# A nanobody interface on a Chitinophagaceae DUF5606 protein

The starting design was a nanobody that sat with its CDR3 against the helices and neighbouring loops of a DUF5606 domain-containing protein from Chitinophagaceae. Nothing here was measured: every structure and every effect on binding was computed.

Target: MVYSKLISITGLPGLFEMVGSKTDGAIVRSLEDKTTKFVSSRVHNFSHLESIEVYTVRENVNLVEVFQAMDKSKEKVPAENDAKAVKAYFEKVYADMDFDRVYASDMKKMVKWFNILKANAVELKLSEEETEENEG

Starting nanobody: QVQLQESGGGLVQAGGSLRLSCAASGNVSSISRMGWYRQAPGKEREFVAGIKGGDTFYADSVKGRFTISRDNAKNTVYLQMNSLKPEDTAVYYCAAISRPFNNIYWGQGTQVTVSS

Backbone model:
Amino acid sequence: MVYSKLISITGLPGLFEMVGSKTDGAIVRSLEDKTTKFVSSRVHNFSHLESIEVYTVRENVNLVEVFQAMDKSKEKVPAENDAKAVKAYFEKVYADMDFDRVYASDMKKMVKWFNILKANAVELKLSEEETEENEG
Amino acid sequence: QVQLQESGGGLVQAGGSLRLSCAASGNVSSISRMGWYRQAPGKEREFVAGIKGGDTFYADSVKGRFTISRDNAKNTVYLQMNSLKPEDTAVYYCAAISRPFNNIYWGQGTQVTVSS
């Protein structure tokens, strides 16, 4: 399962793998129940995970870098519905995050998505035409 | 972080018209899309109309009868509902989608009842 194919869909819980693209939507597979369905882009807003950037007090970073920091951290990932614990977690794990522009609902979603990514053994890397590992 | 307040619902005879309003407050600069959904008793909430930038989108069941519009200065979207049918009876919900995580914020809903 490839991070670059993962999307969030408004109105539908969880994360989806884009299986096929159509003019008016996409064929997607749920990471939670593995079912496949057509979803209309007229009705729904799609968000590709690898296109999401996170505000920092410096340059914005790709969301995957936050997930990588979470994966490498020894801090226990809190329950996503505990907003105070979630903010404290990110203050330790990604201190450069701009907490004035990254809201509690955003951080809750990062925790929710991280748990789904780990449950599905998703490799936390961006797509590239060539990588140094492949050239090596 | 975004609050939505709907108004304009009510009882109307078939063939009539209603105009719904939805005022957004809070972090309105984060809103990327607004829209209307509806839910009839015992049914799932369904998409009615959406507006994103200058683009508008409609469910097939309302296309040509309903018009979504926006007043950017007031952070308000409207749904003009014409040629109403009993099948349009539902609670109508305003929704706002915030960037970049596609969080959805909902209003409380406003009842629209179309009598035959």
């Amino acid at each position: 399962m490839v991070y670059s194919k993962l999307i969030s869909i408004t109105g539908l819980p969880g994360l989806f793998e884009m299986v096929g693209s159509k003019t008016d939507g996409a064929i997607v597979r749920s990471l939670e129940d593995k079912t496949t369905k057509f979803v209309s882009s007229r009705v729904h807003n799609f968000s590709h995970l690898e296109s999401i950037e996170v505000y920092t007090v410096r340059e914005n970073v790709n969301l995957v870098e936050v997930f990588q920091a979470m994966d490498k951290s020894k801090e226990k990932v809190p329950a996503e519905n505990d907003a105070k614990a979630v903010k404290a977690y990110f203050e330790k794990v990604y201190a450069d995050m701009d907490f004035d522009r990254v809201y509690a609902s955003d951080m809750k979603k990062m925790v929710k998505w991280f748990n789904i990514l780990k449950a599905n053994a998703v490799e936390l890397k961006l797509s590239e035409e060539e990588t140094e590992e492949n050239e090596g | 972080q975004v609050q939505l307040q709907e108004s304009g619902g009510g009882l109307v005879q078939a063939g009539g018209s209603l105009r719904l309003s939805c005022a957004a407050s809070g972090n309105v600069s984060s809103i990327s899309r607004m829209g209307w959904y509806r839910q009839a008793p015992g049914k799932e909430r369904e998409f009615v109309a959406g507006i994103k930038g200058g683009d508008t989108f409609y469910a097939d069941s309302v296309k040509g009868r309903f018009t979504i519009s926006r007043d950017n200065a007031k952070n308000t979207v409207y749904l003009q509902m014409n040629s109403l049918k009993p099948e349009d009876t539902a609670v109508y919900y305003c929704a706002a989608i915030s960037r970049p995580f596609n969080n959805i914020y909902w209003g409380q809903g406003t009842q629209v009842t179309v009598s035959s």

Numbering is sequential along each chain, without an antibody scheme, and residues belong to the binder unless assigned to the target.

In CDR3, Phe101 rested among target Ile52, Leu63, Asp106, Lys109, Met110 and Trp113. Asn102 hydrogen-bonded to target Asn45 and Lys109, and Asn103 to target Ser105, Asp106 and Lys109. A second patch held a target loop: Arg33 bonded to the backbone of target Arg42 and Val43, while Phe57 lay against that arginine and Asp60 formed a salt bridge with it. Each mutant was made from, and compared with, the best design so far, called the current lead.

## CDR3 and its surroundings

The first mutant combined Phe57Met with Asn103His, and computed binding went down sharply. No reliable complex emerged. Histidine may have been too bulky to reproduce the asparagine's hydrogen bonds to the target helix, but this mutant could not separate that effect from the change beside target Arg42.

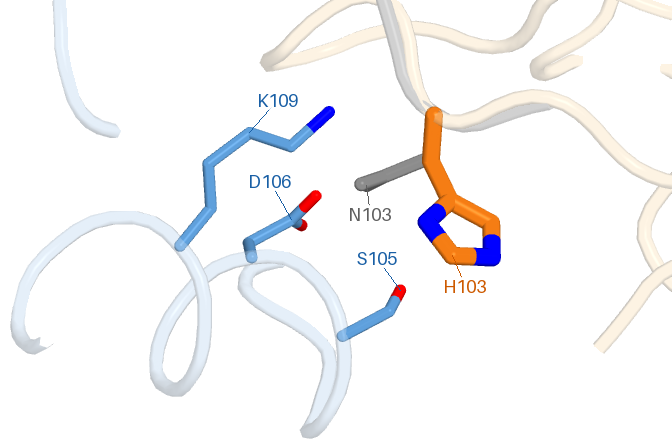
Asn103His overlaid on the earlier pose, with the old side chain gray, the new one orange, and target Ser105, Asp106 and Lys109 blue. Dashes in these pictures mark polar contacts in a single prediction; the description keeps to bonds found in a majority of the models.

With Asn27Leu, Ile97Val and Pro100Arg, computed binding went up. Proline had touched target Ile52; the longer arginine lay along target Glu53 and Tyr55, hydrogen-bonding to the former's backbone and to the tyrosine. Val97 kept contact with target Thr10 and added Asn45, while Leu27 gave up a hydrogen bond to target Tyr103. Arginine's reach plausibly helped, though no edit was isolated. All three passed into the current lead.

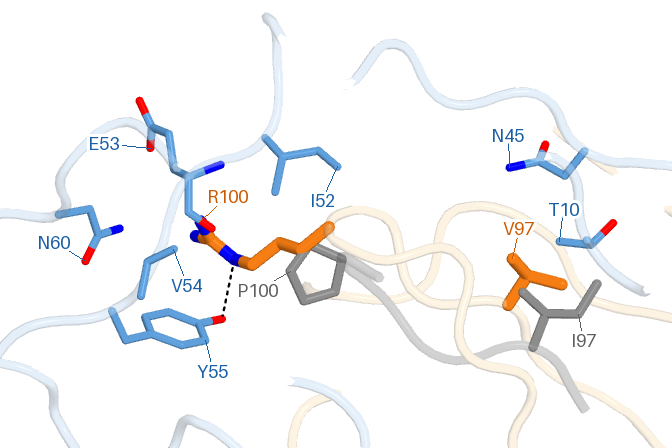
Pro100Arg and Ile97Val with target Thr10, Asn45, Ile52, Glu53 and Tyr55.

Tyr58Arg, Phe101Met and Ile104Gln sent computed binding up by a large margin, and all were kept. Met101 occupied the phenylalanine's largely hydrophobic pocket, though without touching target Ile52; a flexible side chain may have fitted it more easily. Arg58 retained the backbone bond to target Arg42, and Gln104 still rested on target Thr10. Elsewhere, Tyr37 gained a bond to the backbone of target Val43. These modest changes did not fully explain so large a gain.

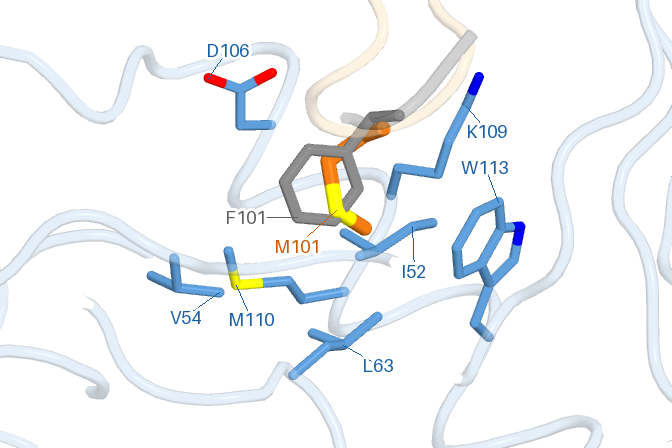
Phe101Met among target Ile52, Leu63, Lys109, Met110 and Trp113.

After Leu27Ile, Arg33Tyr and Met101Trp, computed binding went down steeply, and the nanobody could not be placed with confidence. In the current lead, Leu27 touched target Tyr103, and Arg33 bonded to the backbone of target Ser41, Arg42 and His44. Tyrosine lacks arginine's array of hydrogen-bond donors, and tryptophan may also have overfilled the methionine's pocket.

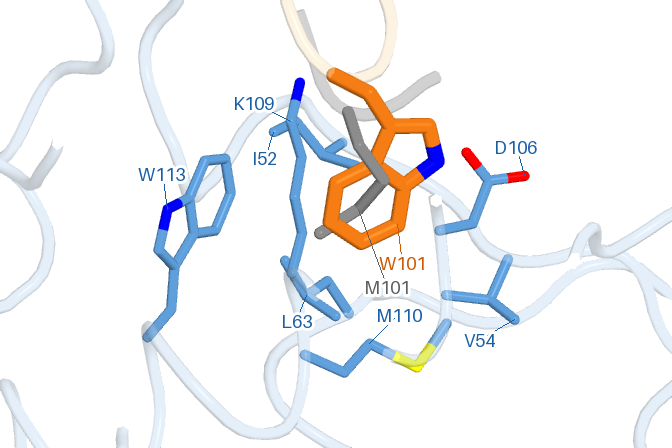
Met101Trp among target Leu63, Lys109, Met110 and Trp113.

The mutant carrying Arg100Leu, Asn102Gln and Asn103Arg took computed binding far down. Asn102 had bonded to the backbone of target Ser8 and Asn45; in a shifted pose, the longer glutamine bonded to target Ser8 and Ser47 without those backbone links. Arg103 formed a salt bridge with target Asp106 but lost the bond to target Lys109, and Leu100 lost the bond to target Arg101's backbone. The new contacts apparently could not replace a closely fitted polar network.

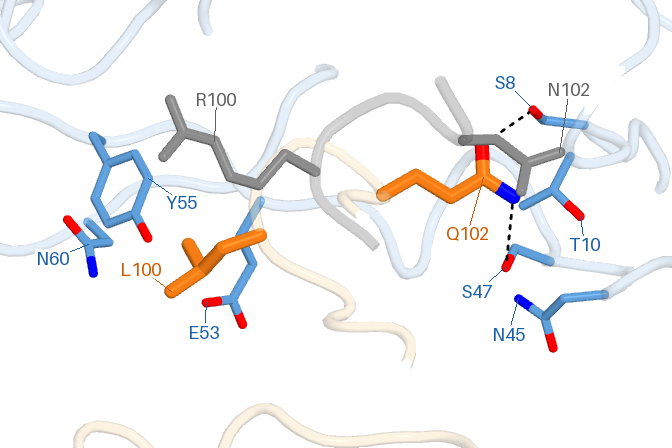
Asn102Gln and Arg100Leu with target Ser8, Asn45, Ser47, Glu53 and Tyr55.

## Around the target's Ser41–Asn45 loop

Lys52Val, Val97Gln and Asn103His were introduced together, and computed binding went down heavily, leaving no dependable pose. Valine could not supply the lysine's hydrogen bond to target Asn45, and glutamine put a longer, polar group where Val97 had fitted against target Thr10 and Asn45. Histidine at 103 again accompanied a loss, again with other edits.

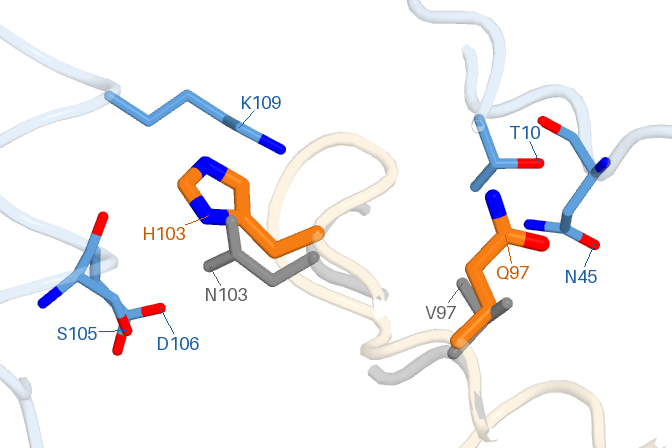
Val97Gln and Asn103His overlaid on the earlier pose, with target Thr10, Asn45, Ser105, Asp106 and Lys109.

With Arg33Lys, Val97Ile and Arg100Met, computed binding went a long way down. The nanobody shifted, and Lys33 bonded to the backbone of target Phe46 instead of the loop. Met100 lay along target Glu53, Val54, Tyr55 and Asn60, while Ile97 lost touch with target Thr10. Since lysine preserved the charge, the loop probably needed arginine's broad guanidinium group.

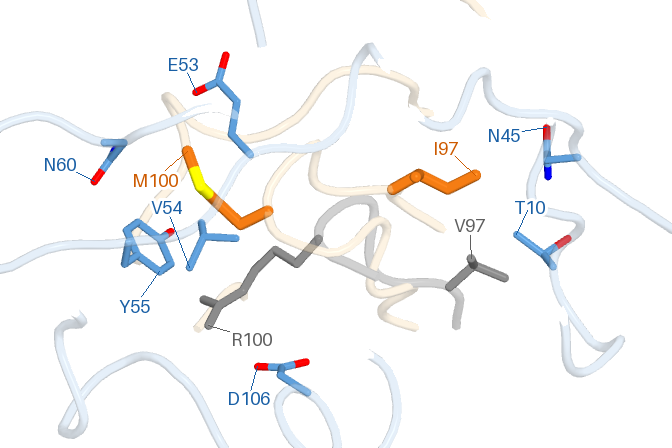
Arg100Met and Val97Ile with target Thr10, Asn45, Glu53, Val54 and Tyr55.

Pairing Leu27Ile with Arg33Met drove computed binding down sharply. No trustworthy arrangement was found. Methionine offers much of arginine's length but no side-chain donors for the loop's backbone, a likely cost, although branching at 27 may also have disturbed the contact with target Tyr103.

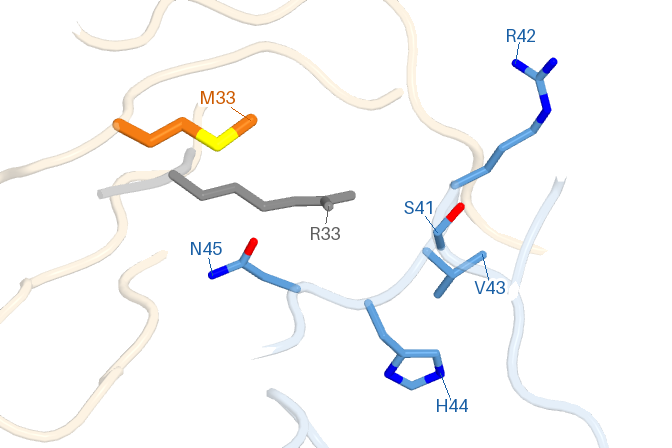
Arg33Met beside the target loop from Ser41 to Asn45.

For Val97Ile with Tyr105Ile, computed binding went down greatly, and the pose became uncertain. The old contacts explained little: Tyr105 had only grazed target Ser105, and isoleucine at 97 had been accommodated against target Thr10 in the starting design.

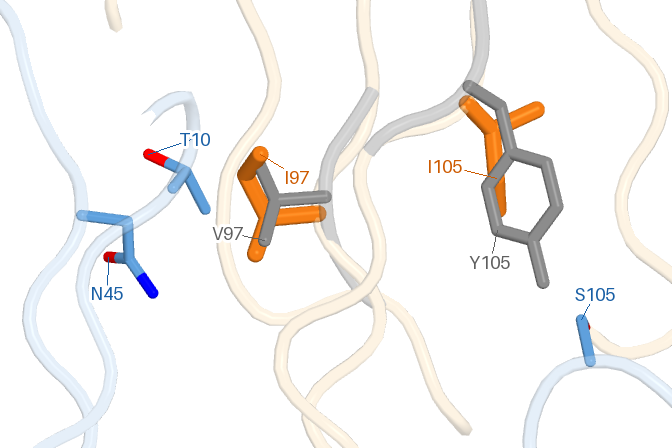
Val97Ile and Tyr105Ile with target Thr10, Asn45 and Ser105.

Arg33Gly and Arg100Leu brought computed binding far down, with no convincing complex. Glycine removed the side chain that held the target loop, and leucine could not repeat Arg100's bond to the backbone of target Arg101. Either loss might have loosened the interface.

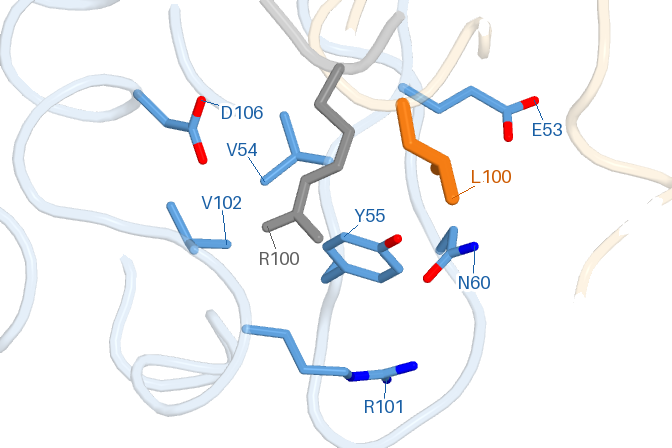
Arg100Leu near target Glu53, Tyr55, Arg101 and Asp106.

## The rim and the polar centre

A mutant with Phe57Tyr, Arg99Tyr and Tyr105Phe saw computed binding go down markedly. Tyr57 still lay against target Arg42, and Tyr99 hydrogen-bonded to target Tyr55, whereas Arg99 had merely brushed target Ser47 and Ile52. Phe105 lost a marginal contact with target Ser105. Nothing in these contacts accounted for the size of the drop.

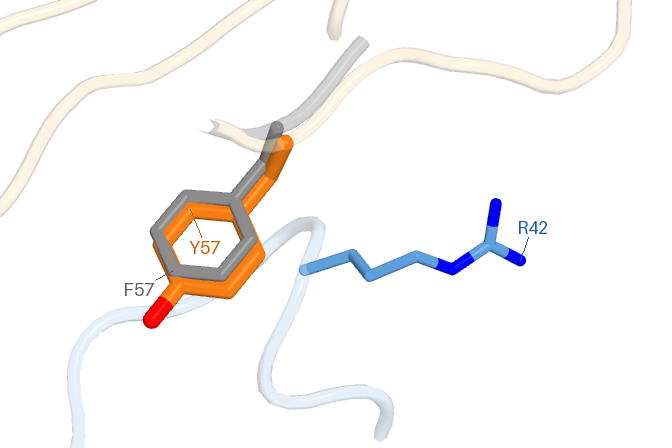
Phe57Tyr beside target Arg42.

When Val97Tyr, Asn102Ser and Tyr105Val were combined, computed binding went down steeply and no pose was well supported. Serine was probably too short to span target Ser8 and Asn45 as asparagine had, and a tyrosine ring may have crowded the valine's site beside target Thr10.

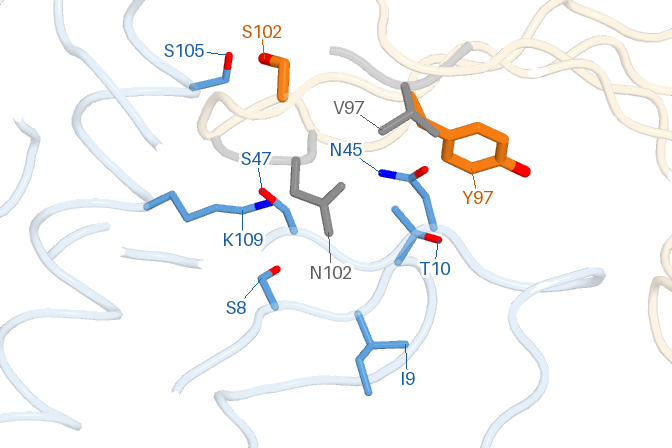
Asn102Ser and Val97Tyr overlaid on the earlier pose, with target Ser8, Thr10, Asn45 and Lys109.

Ser32Thr, Arg33Gln and Asn102Leu pushed computed binding far down, leaving the placement unresolved. Ser32 had scarcely met target Asn45, so suspicion fell on the other edits. Glutamine is shorter than arginine and uncharged, while leucine resembles asparagine in size but cannot make its side-chain hydrogen bonds.

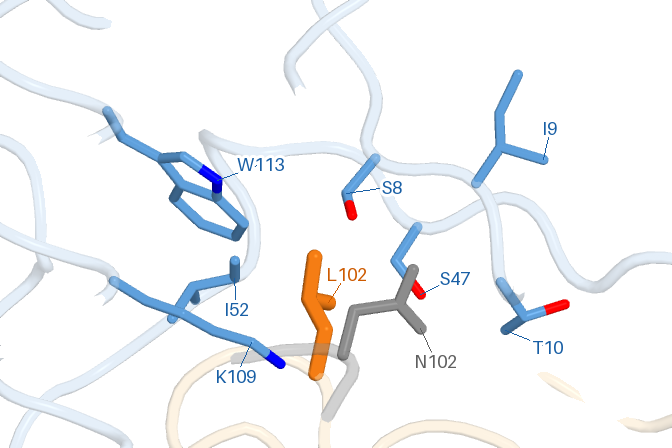
Asn102Leu with target Ser8, Thr10, Ser47 and Lys109.

With Ser32Trp, Phe57His and Arg100Ser, computed binding went down severely. Trp32 reached target Ser47 and Ser51, and Ser100 still touched target Tyr55, but the pose moved. His57 made no lasting contact, and Arg33 lost its bonds to the backbone of target Ser41 and Arg42. The added packing seemed to come at the expense of the hold on the loop.

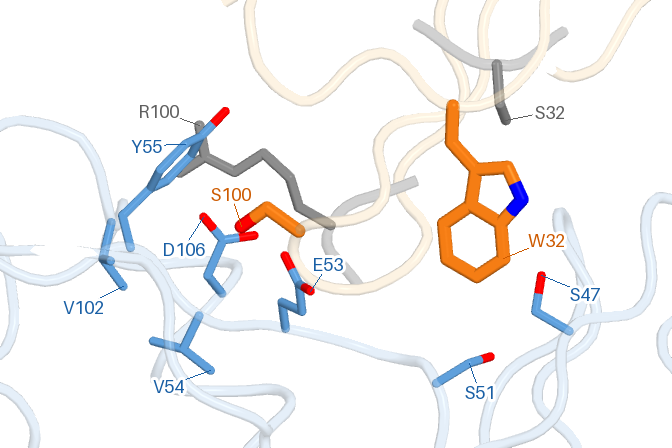
Arg100Ser and Ser32Trp with target Ser47, Ser51 and Tyr55.

## The patches at target Arg42 and Asp106

Phe57Met and Ser98Asp moved computed binding up, and this mutant became the current lead. Methionine lay against target Arg42 as phenylalanine had, which made Asn103His the likelier culprit in the first mutant. Ser98 had made no persistent contact; Asp98 sat near target Asp106, normally an unfavourable meeting of like charges. Arg100, however, gave up its bond to target Arg101, touched target Tyr103 and formed a salt bridge with target Asp106. That rearrangement may have outweighed the repulsion, though neither edit could be credited alone.

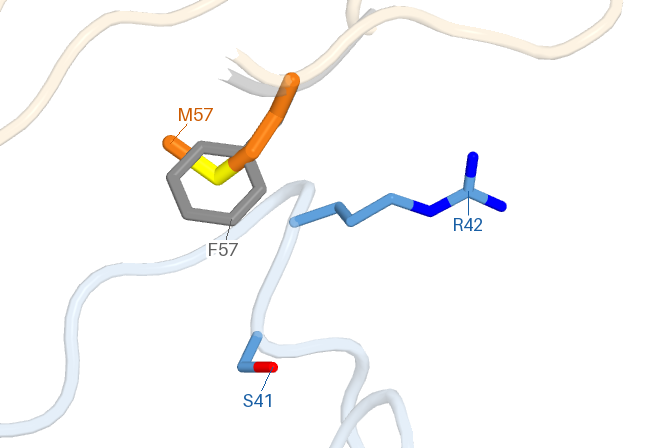
Phe57Met beside target Ser41 and Arg42.

Under Arg33Tyr, Val97Phe and Asn103Ser, computed binding went down sharply, with no credible complex. Aromatic rings replaced both the loop-binding arginine and the compact valine, and serine may have fallen short of target Asp106 and Lys109, to which Asn103 had bonded.

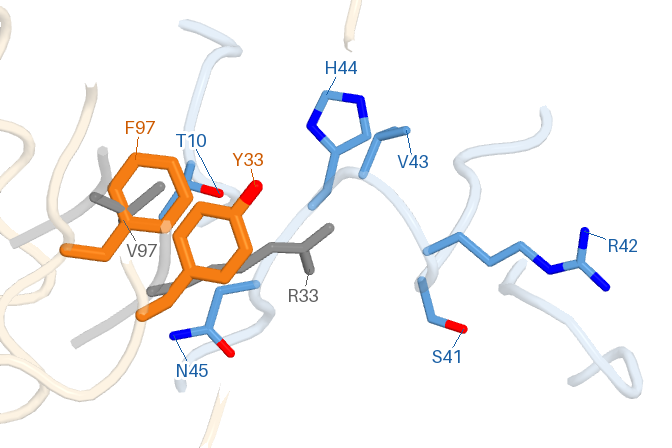
Arg33Tyr and Val97Phe with target Thr10 and Ser41 to Asn45.

Leu27Met, Arg100Tyr and Asn102Glu took computed binding far down, and the pose was left in doubt. Tyrosine could not preserve the salt bridge with target Asp106. Glutamate lacks asparagine's amide donor, which probably mattered for the bonds to the backbone of target Ser8 and Asn45.

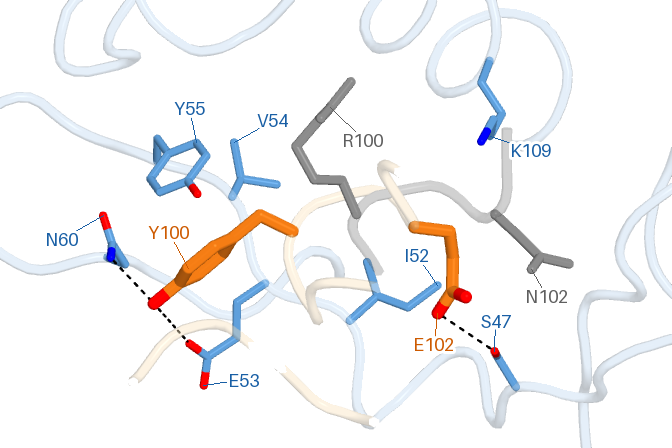
Asn102Glu and Arg100Tyr with target Ser47, Glu53, Tyr55 and Lys109.

Arg33Gly was paired with Arg58Tyr, and computed binding went down heavily, without a reliable pose. Position 58 had bonded to target Arg42 through its backbone as either tyrosine or arginine, so the missing Arg33 side chain was the more plausible cause. Still, the reversal at 58 undid an edit from an earlier large gain and could not be cleared.

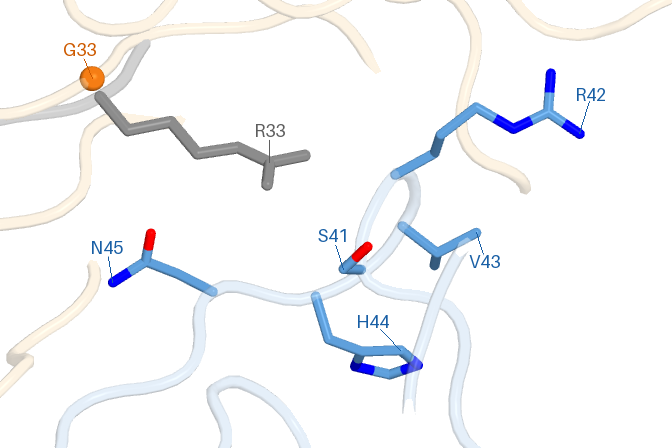
Arg33Gly overlaid on the earlier pose, beside target Ser41 to Asn45.

## The whole interface

The best design carried Asn27Leu, Phe57Met, Tyr58Arg, Ile97Val, Ser98Asp, Pro100Arg, Phe101Met and Ile104Gln. Its computed binding had gone far up from the start, and its interface was predicted with confidence.

Final nanobody: QVQLQESGGGLVQAGGSLRLSCAASGLVSSISRMGWYRQAPGKEREFVAGIKGGDTMRADSVKGRFTISRDNAKNTVYLQMNSLKPEDTAVYYCAAVDRRMNNQYWGQGTQVTVSS

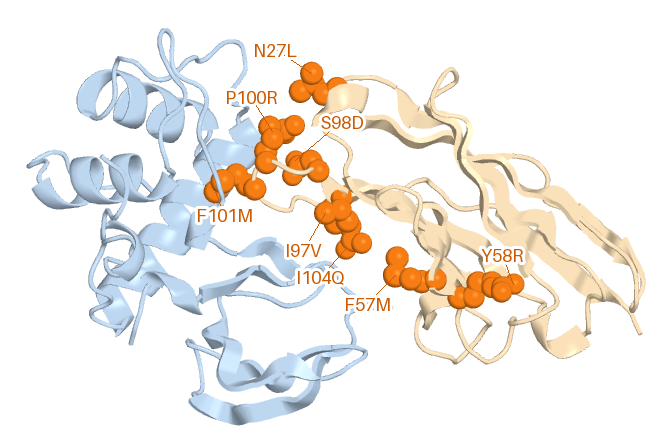
The final complex, with the target pale blue, the binder pale orange and side chains that differ from the start as orange spheres.

The predictions favoured a binder that held the target's loop and helical pocket together. At the loop, this meant arginine at 33 donating hydrogen bonds to the backbone, supported by Tyr37 and Lys52, with Phe47, Met57 and Asp60 around target Arg42. In CDR3, it meant a small hydrophobic residue at 97, a long cationic one at 100, flexible methionine in the pocket at 101, and short amides at 102 and 103.

Because edits always came in groups, these preferences remained inferences. Even so, every mutant that replaced Arg33, Arg100, Asn102 or Asn103, or enlarged Val97, had far lower computed binding. The predictions argued against those changes, and against adding contacts at the cost of shifting the nanobody off its hydrogen bonds to the target's backbone.